Mutations in a minibinder against zebrafish FGF8b

The target is fibroblast growth factor 8b (FGF8b), a developmental signalling protein, from zebrafish. The site spans its N-terminal helix, a patch rich in lysine and arginine, and part of its C-terminal tail.

Target sequence: SISMPNFKHHVTEQSRLSDRMSRRLTRTYQLYSRTSGKHVQVLGNKRVNANAEDGDIHAKLVVETDTFGSRVRIRGAKTGYYICMNKKGKLIGRRKGRGKDCIFTEIVLENNYTALQNAKYKGWYMAFTRKGRPRKAMQTRQHQREAHFMKRLPRGHLLTEQKPFDLIPYPLNKRTKHHQRASVN

Starting binder, 90 residues with three helices: NKKLTDDEENEEEVKEIEKEEEKEFERLLREVKRELRFNGLSELWEEFKRFMEGKFEKAKEESPSEMMGVLFQLRNTIKFLEKARREANQ

Modelled complex:
Amino acid sequence: SISMPNFKHHVTEQSRLSDRMSRRLTRTYQLYSRTSGKHVQVLGNKRVNANAEDGDIHAKLVVETDTFGSRVRIRGAKTGYYICMNKKGKLIGRRKGRGKDCIFTEIVLENNYTALQNAKYKGWYMAFTRKGRPRKAMQTRQHQREAHFMKRLPRGHLLTEQKPFDLIPYPLNKRTKHHQRASVN
Amino acid sequence: NKKLTDDEENEEEVKEIEKEEEKEFERLLREVKRELRFNGLSELWEEFKRFMEGKFEKAKEESPSEMMGVLFQLRNTIKFLEKARREANQ
């Protein structure tokens, strides 16, 4: 059997690991649109376009990765709306990004641009015209310039949270005596 | 058969997701209660329950990743208690 202190220690360690994991699954950056030359934003009226200038408060996106790393939910840092896709192929902001329609699979292309495929409507991509207006998703393909993005740091931000998840030790148990010798806090 | 707008369909989908998460949370809590009893730790139940209910309510308001962490924590705690029970029976 286990003791009361052992159980309490387990709960404390699991809470610490859960909090640490959640923070590592969240990144903040801008998405530059290859065609508009500007950045993706979701506005207070729930509309999505690619007209935010570099450093605009609306260009700042909070990107939440799921546990397996390639699927993301994207919300405007200013407005709190998640970028989602409806059944008519339109990009729209939603307050709660809980549905699969608010999840995108990141696909890194050979030219180092990223395409974002909707997880619910497979084969449909986030895409914007030269004027930054969203394209209807049924008219989108992975290799079209309109579906291509680059991740860019918000102006004035440091690149402190871009360490790959697999480069940071991820202990499941407290066998920390060896870890504390050289890298204590 | 009333036809729903896109917004109404989304609201129903979100409600269903939240309902399923709450149902799973409650199921996992019942498993922890049972395992605490089997391990002779029933006195810890109320404190643990309140702690996890607080985390669950916070996660509902914050993000899907926070909710995933809460449910994962419960599953790991169940595994921990199950292992201890099985080792005590050997």

All structures and effects on binding here are computed, not measured. Each design mutates the reference, the best binder so far.

What do V14D and E18W do in binder helix 1?

Prediction: The modelled interaction gets weaker. D14 gains a salt bridge to target R94 but stops packing on R98, while W18 trades bridges to target K96 and R98 for packing on R98. The original charge placement seems to suit this basic patch better.

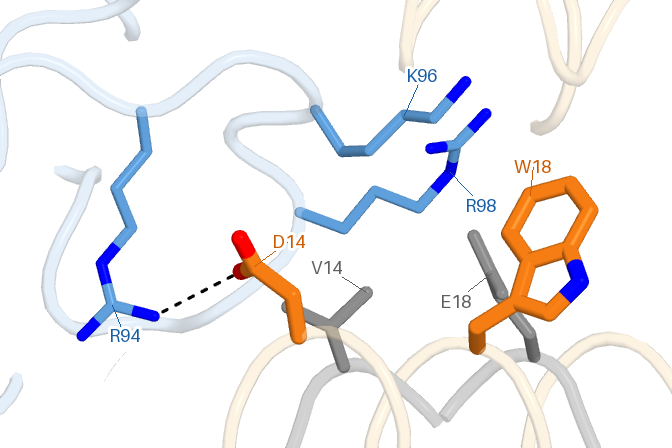
V14D and E18W near target R94, K96 and R98, with old side chains gray, new ones orange and target residues blue. In every panel, a dashed line is a polar contact in that particular model; only those that persist from model to model count as bonds in the text.

What about E47Q, S63Y, M67E and A88Y?

Prediction: This design is inferior by the score and cannot be placed reliably. The original residues make little or no target contact, so their contacts do not explain the loss.

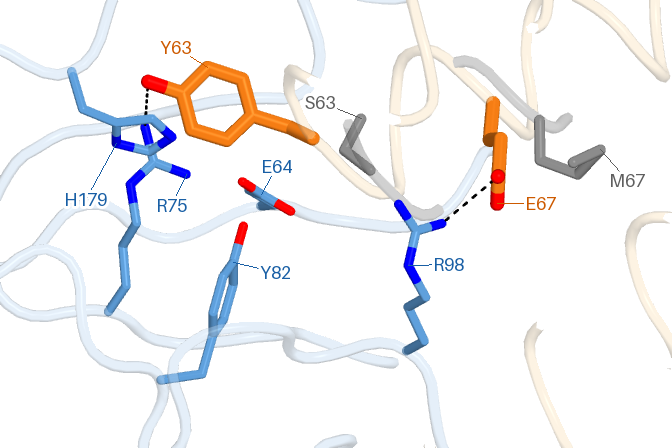
S63Y and M67E with target E64, R75, Y82 and R98.

How do F51H in helix 2 and M68K in helix 3 fare?

Prediction: Predicted binding is slightly stronger, and this becomes the reference. Position 51 exchanges packing on target V11 for a hydrogen bond to S15, while position 68 leaves target T67 and only grazes D66. The polar histidine may help, though neither mutation is tested alone.

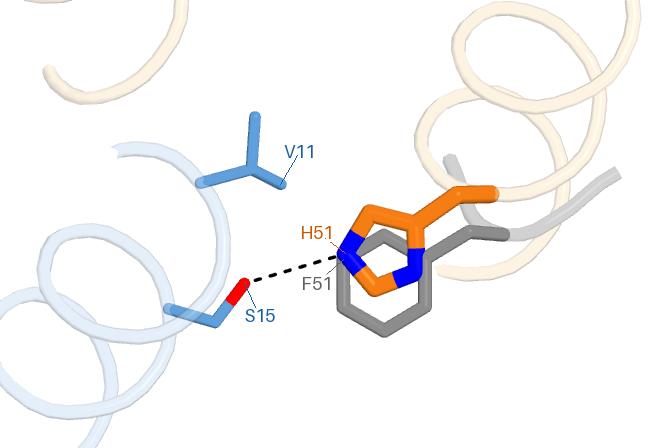
F51H beside target V11 and S15.

What follows from L44E in helix 2 and S65V in helix 3?

Prediction: The pair is predicted to be beneficial and is kept. E44 still packs on target M4 and F7, while its carboxylate adds a salt bridge to K8 and a hydrogen bond to Y170. The more hydrophobic V65 extends its packing from target L25 to S22 and E64.

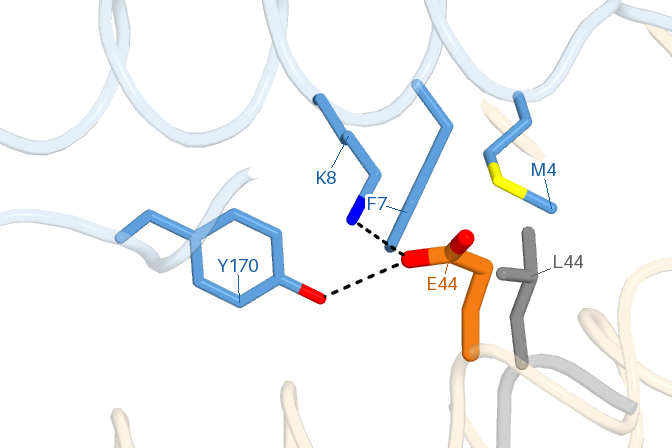
L44E among target M4, F7, K8 and Y170.

And N10D, E44V and F48V?

Prediction: Predicted binding is much weaker. D10 bridges to target R94 but sits near the like-charged D101. V44 loses target K8 and Y170, and V48 loses target V11. The valines are probably too short for these positions.

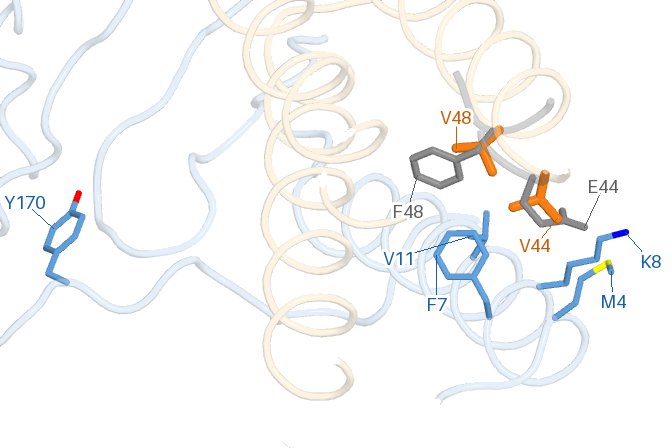
E44V and F48V with target M4, F7, K8, V11 and Y170.

What happens with D7Q and F48G?

Prediction: Together they are predicted to be harmful. Position 7 only brushes target R94 either way. Glycine removes the ring lying against target F7 and V11, and the binder shifts, again suggesting that position 48 needs bulk.

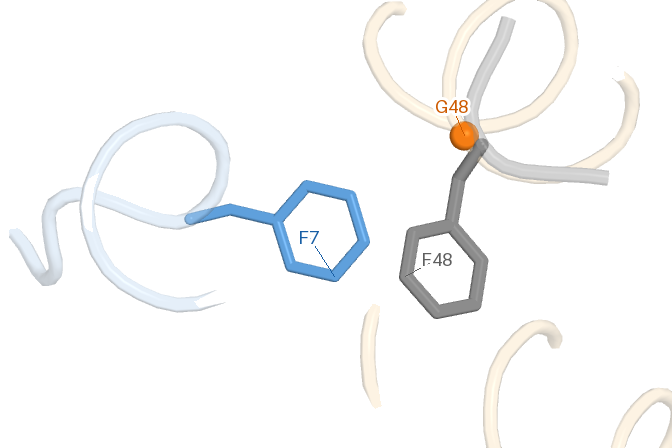
F48G near target F7, with the old binder overlaid on the new pose.

How do K58R, E62A, G69A and F72W compare?

Prediction: This design is superior by the score and becomes the reference. R58 hydrogen-bonds to the backbone of target D66's distant counterpart in the tail, D166. A69 packs on target S18 and bonds to it through its own backbone, while W72 spreads from target M21 onto L17 and S18. A62 stays peripheral. Fuller coverage of the target helix plausibly contributes.

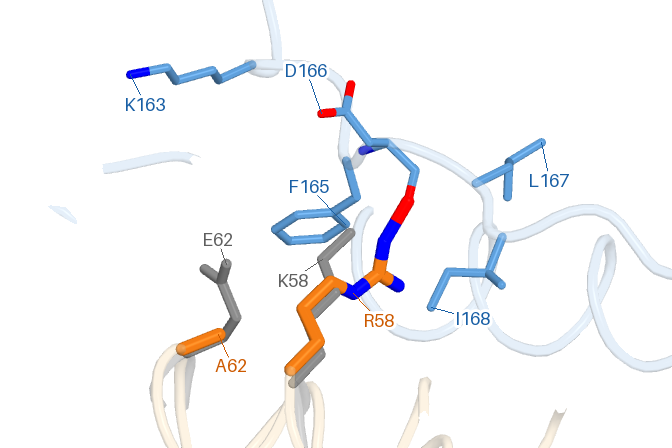
K58R and E62A with target F165, D166 and I168.

What comes of R30E, E44Y, V65K and E66Q?

Prediction: The modelled interaction gets far weaker, with no dependable binding arrangement. Likely costs are removing the acid paired with target K8 and putting a charge where valine meets target L25. Positions 30 and 66 have little contact to lose.

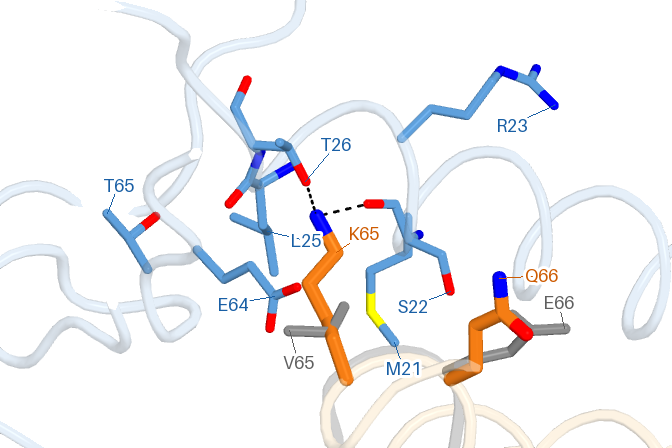
V65K and E66Q with target S22, L25 and E64.

What do K55R in helix 2 and E82R in helix 3 change?

Prediction: They are predicted to be neutral, so the reference stays. R55 leaves target I168 for hydrogen bonds to S15 and S18 and a salt bridge to D19. Binder R58 loses its bond to target D166, perhaps offsetting this. Position 82 has no lasting contact.

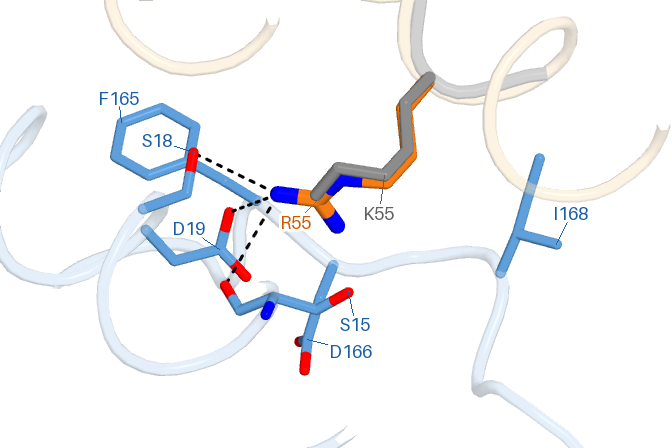
K55R with target S15, S18, D19 and I168.

What if K55R comes with L41M?

Prediction: Predicted binding is weaker. R55 again reaches target S18 and D19, but M41 touches only target F7, where leucine also covers I2 and M4. Branched leucine seems the better fit for this hydrophobic cluster.

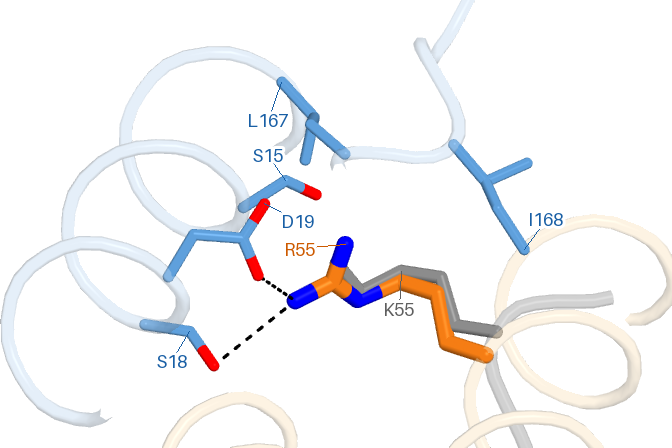
K55R near target S15, S18, D19 and I168.

How about E47F and K68R?

Prediction: The pair is predicted to be deleterious. F47 packs on target K8 and V11 but gives up the K8 salt bridge and the tail contacts with Y170 and P171. Position 68 moves from target M21 to D66. The new packing apparently fails to compensate.

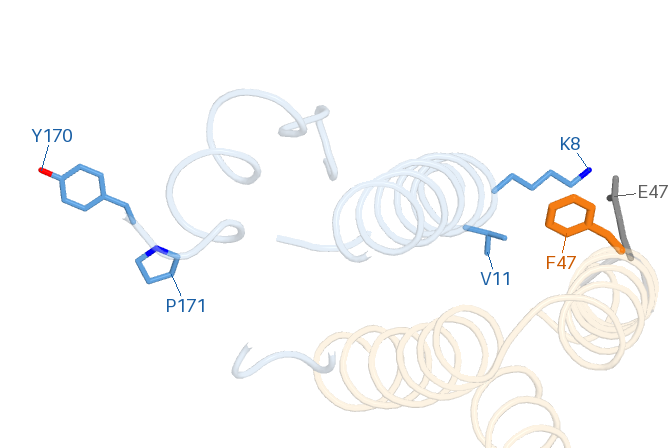
E47F with target K8, V11, Y170 and P171.

Where do N10D, E13D, A62V and Q73N lead?

Prediction: Predicted binding is about unchanged, and none is kept. The shorter D13 loses bonds to target K100 and K120 but escapes the like-charged D101, possibly an even trade. N73 keeps target Q14 and loses S15, D10 stays against target R94, and V62 has no stable partner.

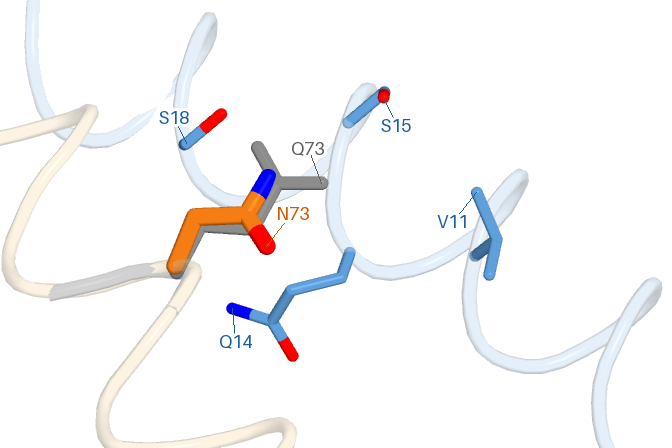
Q73N beside target V11, Q14, S15 and S18.

What results from I17Q, E18Q, P64Q and F80N?

Prediction: This design is far inferior by the score, and its placement is uncertain. In the reference, I17, E18 and P64 all engage target R98, and F80 covers target I2, F7 and H10. Neutral amides probably undermine both patches at once.

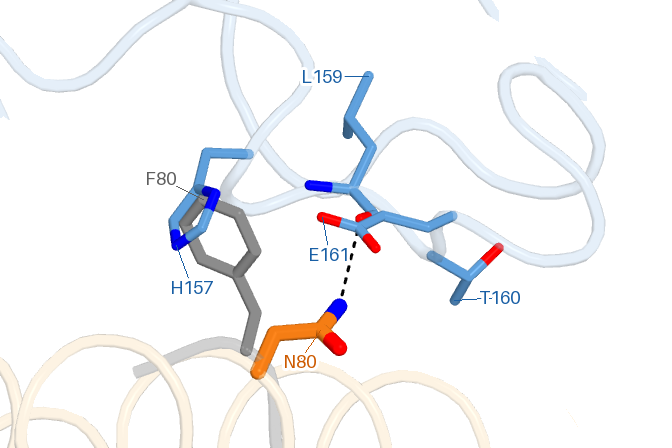
F80N with target H157, L159, T160 and E161, the old binder overlaid on the new pose.

What about H51L, K55R, V65P and W72S?

Prediction: The modelled interaction gets weaker. R55 makes its polar contacts, but L51 cannot hydrogen-bond to target S15, P65 loses target S22, and little S72 abandons target L17, S18 and M21. Losing the tryptophan is a plausible cause, though not isolated.

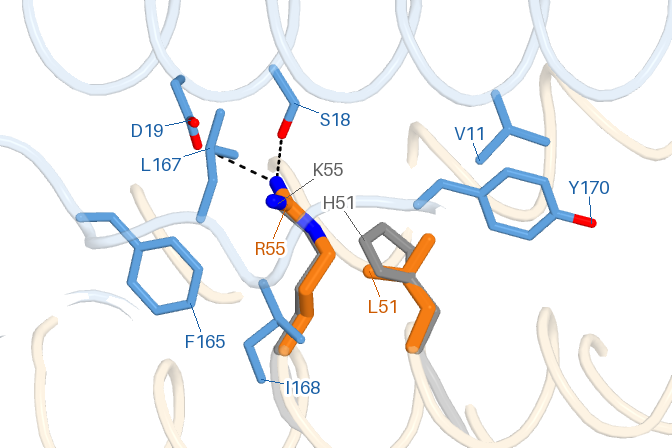
H51L and K55R with target S18, D19, I168 and Y170.

How do K55R, F56Y and E82R fare together?

Prediction: The design is slightly superior by the score, and all three are carried forward. R55 engages target S15, S18 and D19, this time with binder R58 keeping its bond. Only F56Y separates this from the neutral K55R and E82R design, yet Y56 has no steady contact, so its small effect may be indirect.

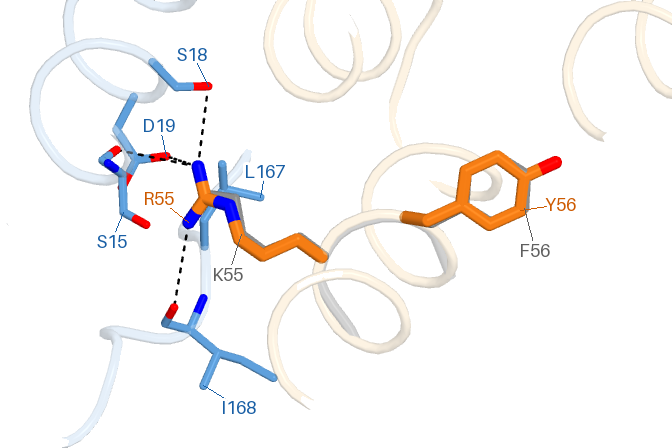
K55R and F56Y with target S15, S18 and D19.

What do E13K and F80M do?

Prediction: They are predicted to be harmless, but are not adopted. K13 pairs with target D101 while approaching the positive R94 and K120, so either charge meets mixed surroundings. M80 retains target I2, F7 and H10, suggesting that hydrophobic bulk suffices without a ring.

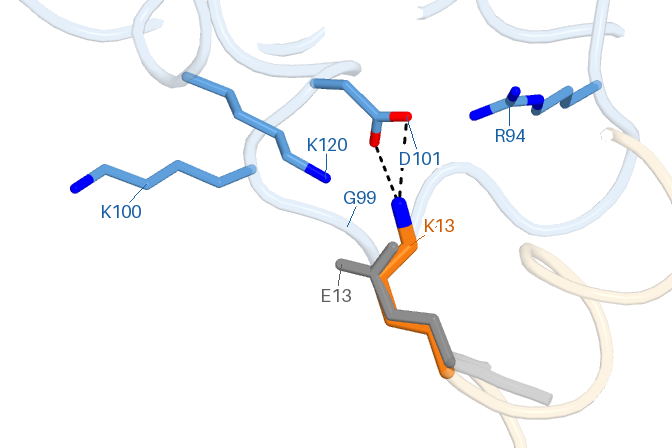
E13K among target R94, G99, D101 and K120.

And E44L, V65P and E66Y?

Prediction: The modelled interaction stays about level, and the reference stands. L44 keeps target M4 and F7 but loses K8. P65 releases target S22, which Y66 picks up alongside F165. The salt bridge from position 44 thus appears dispensable in this combination.

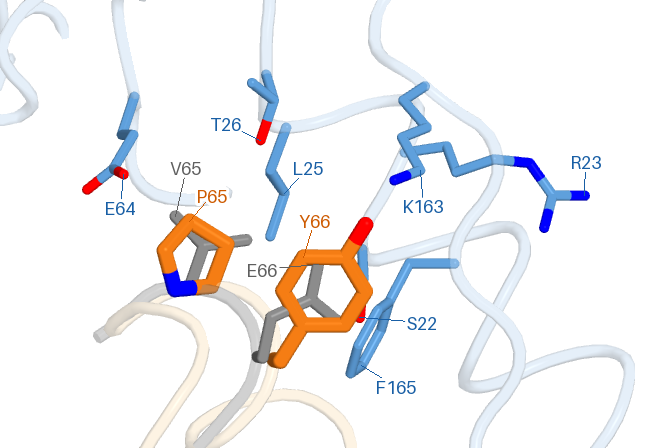
V65P and E66Y with target S22, L25, E64 and F165.

The best design carries L44E, F51H, K55R, F56Y, K58R, E62A, S65V, M68K, G69A, F72W and E82R. Its predicted binding is far stronger than the starting binder's, with moderate confidence in the modelled interface.

Final sequence: NKKLTDDEENEEEVKEIEKEEEKEFERLLREVKRELRFNGLSEEWEEFKRHMEGRYERAKEASPVEMKAVLWQLRNTIKFLRKARREANQ

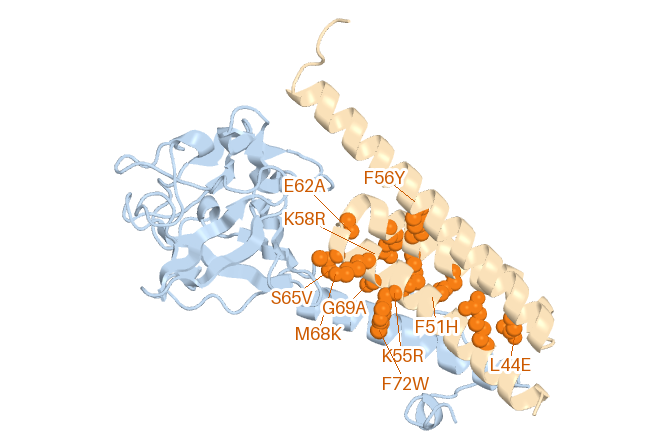
The final complex, with the target pale blue, the binder pale orange and mutated side chains as orange spheres.

What does this target want from a binder?

The predictions favor hydrophobic cover around target F7: leucine at binder position 41, phenylalanine at 48, and phenylalanine or methionine at 80. Further along the target helix, they favor binder V65, A69 and a broad W72 for packing, with H51 and R55 supplying polar bonds. Binder glutamates at 44 and 47 suit target K8, although leucine can serve at 44, and binder R58 reaches the tail backbone. At the basic patch, they favor binder V14, I17 and P64 against target R98, with acidic E18 beside them.

They disfavor shrinking positions 48 or 72, putting aromatics in place of the acids at 18 or 47, and replacing hydrophobic contacts with amides. Because the mutations come in groups, these single-position preferences remain inferences.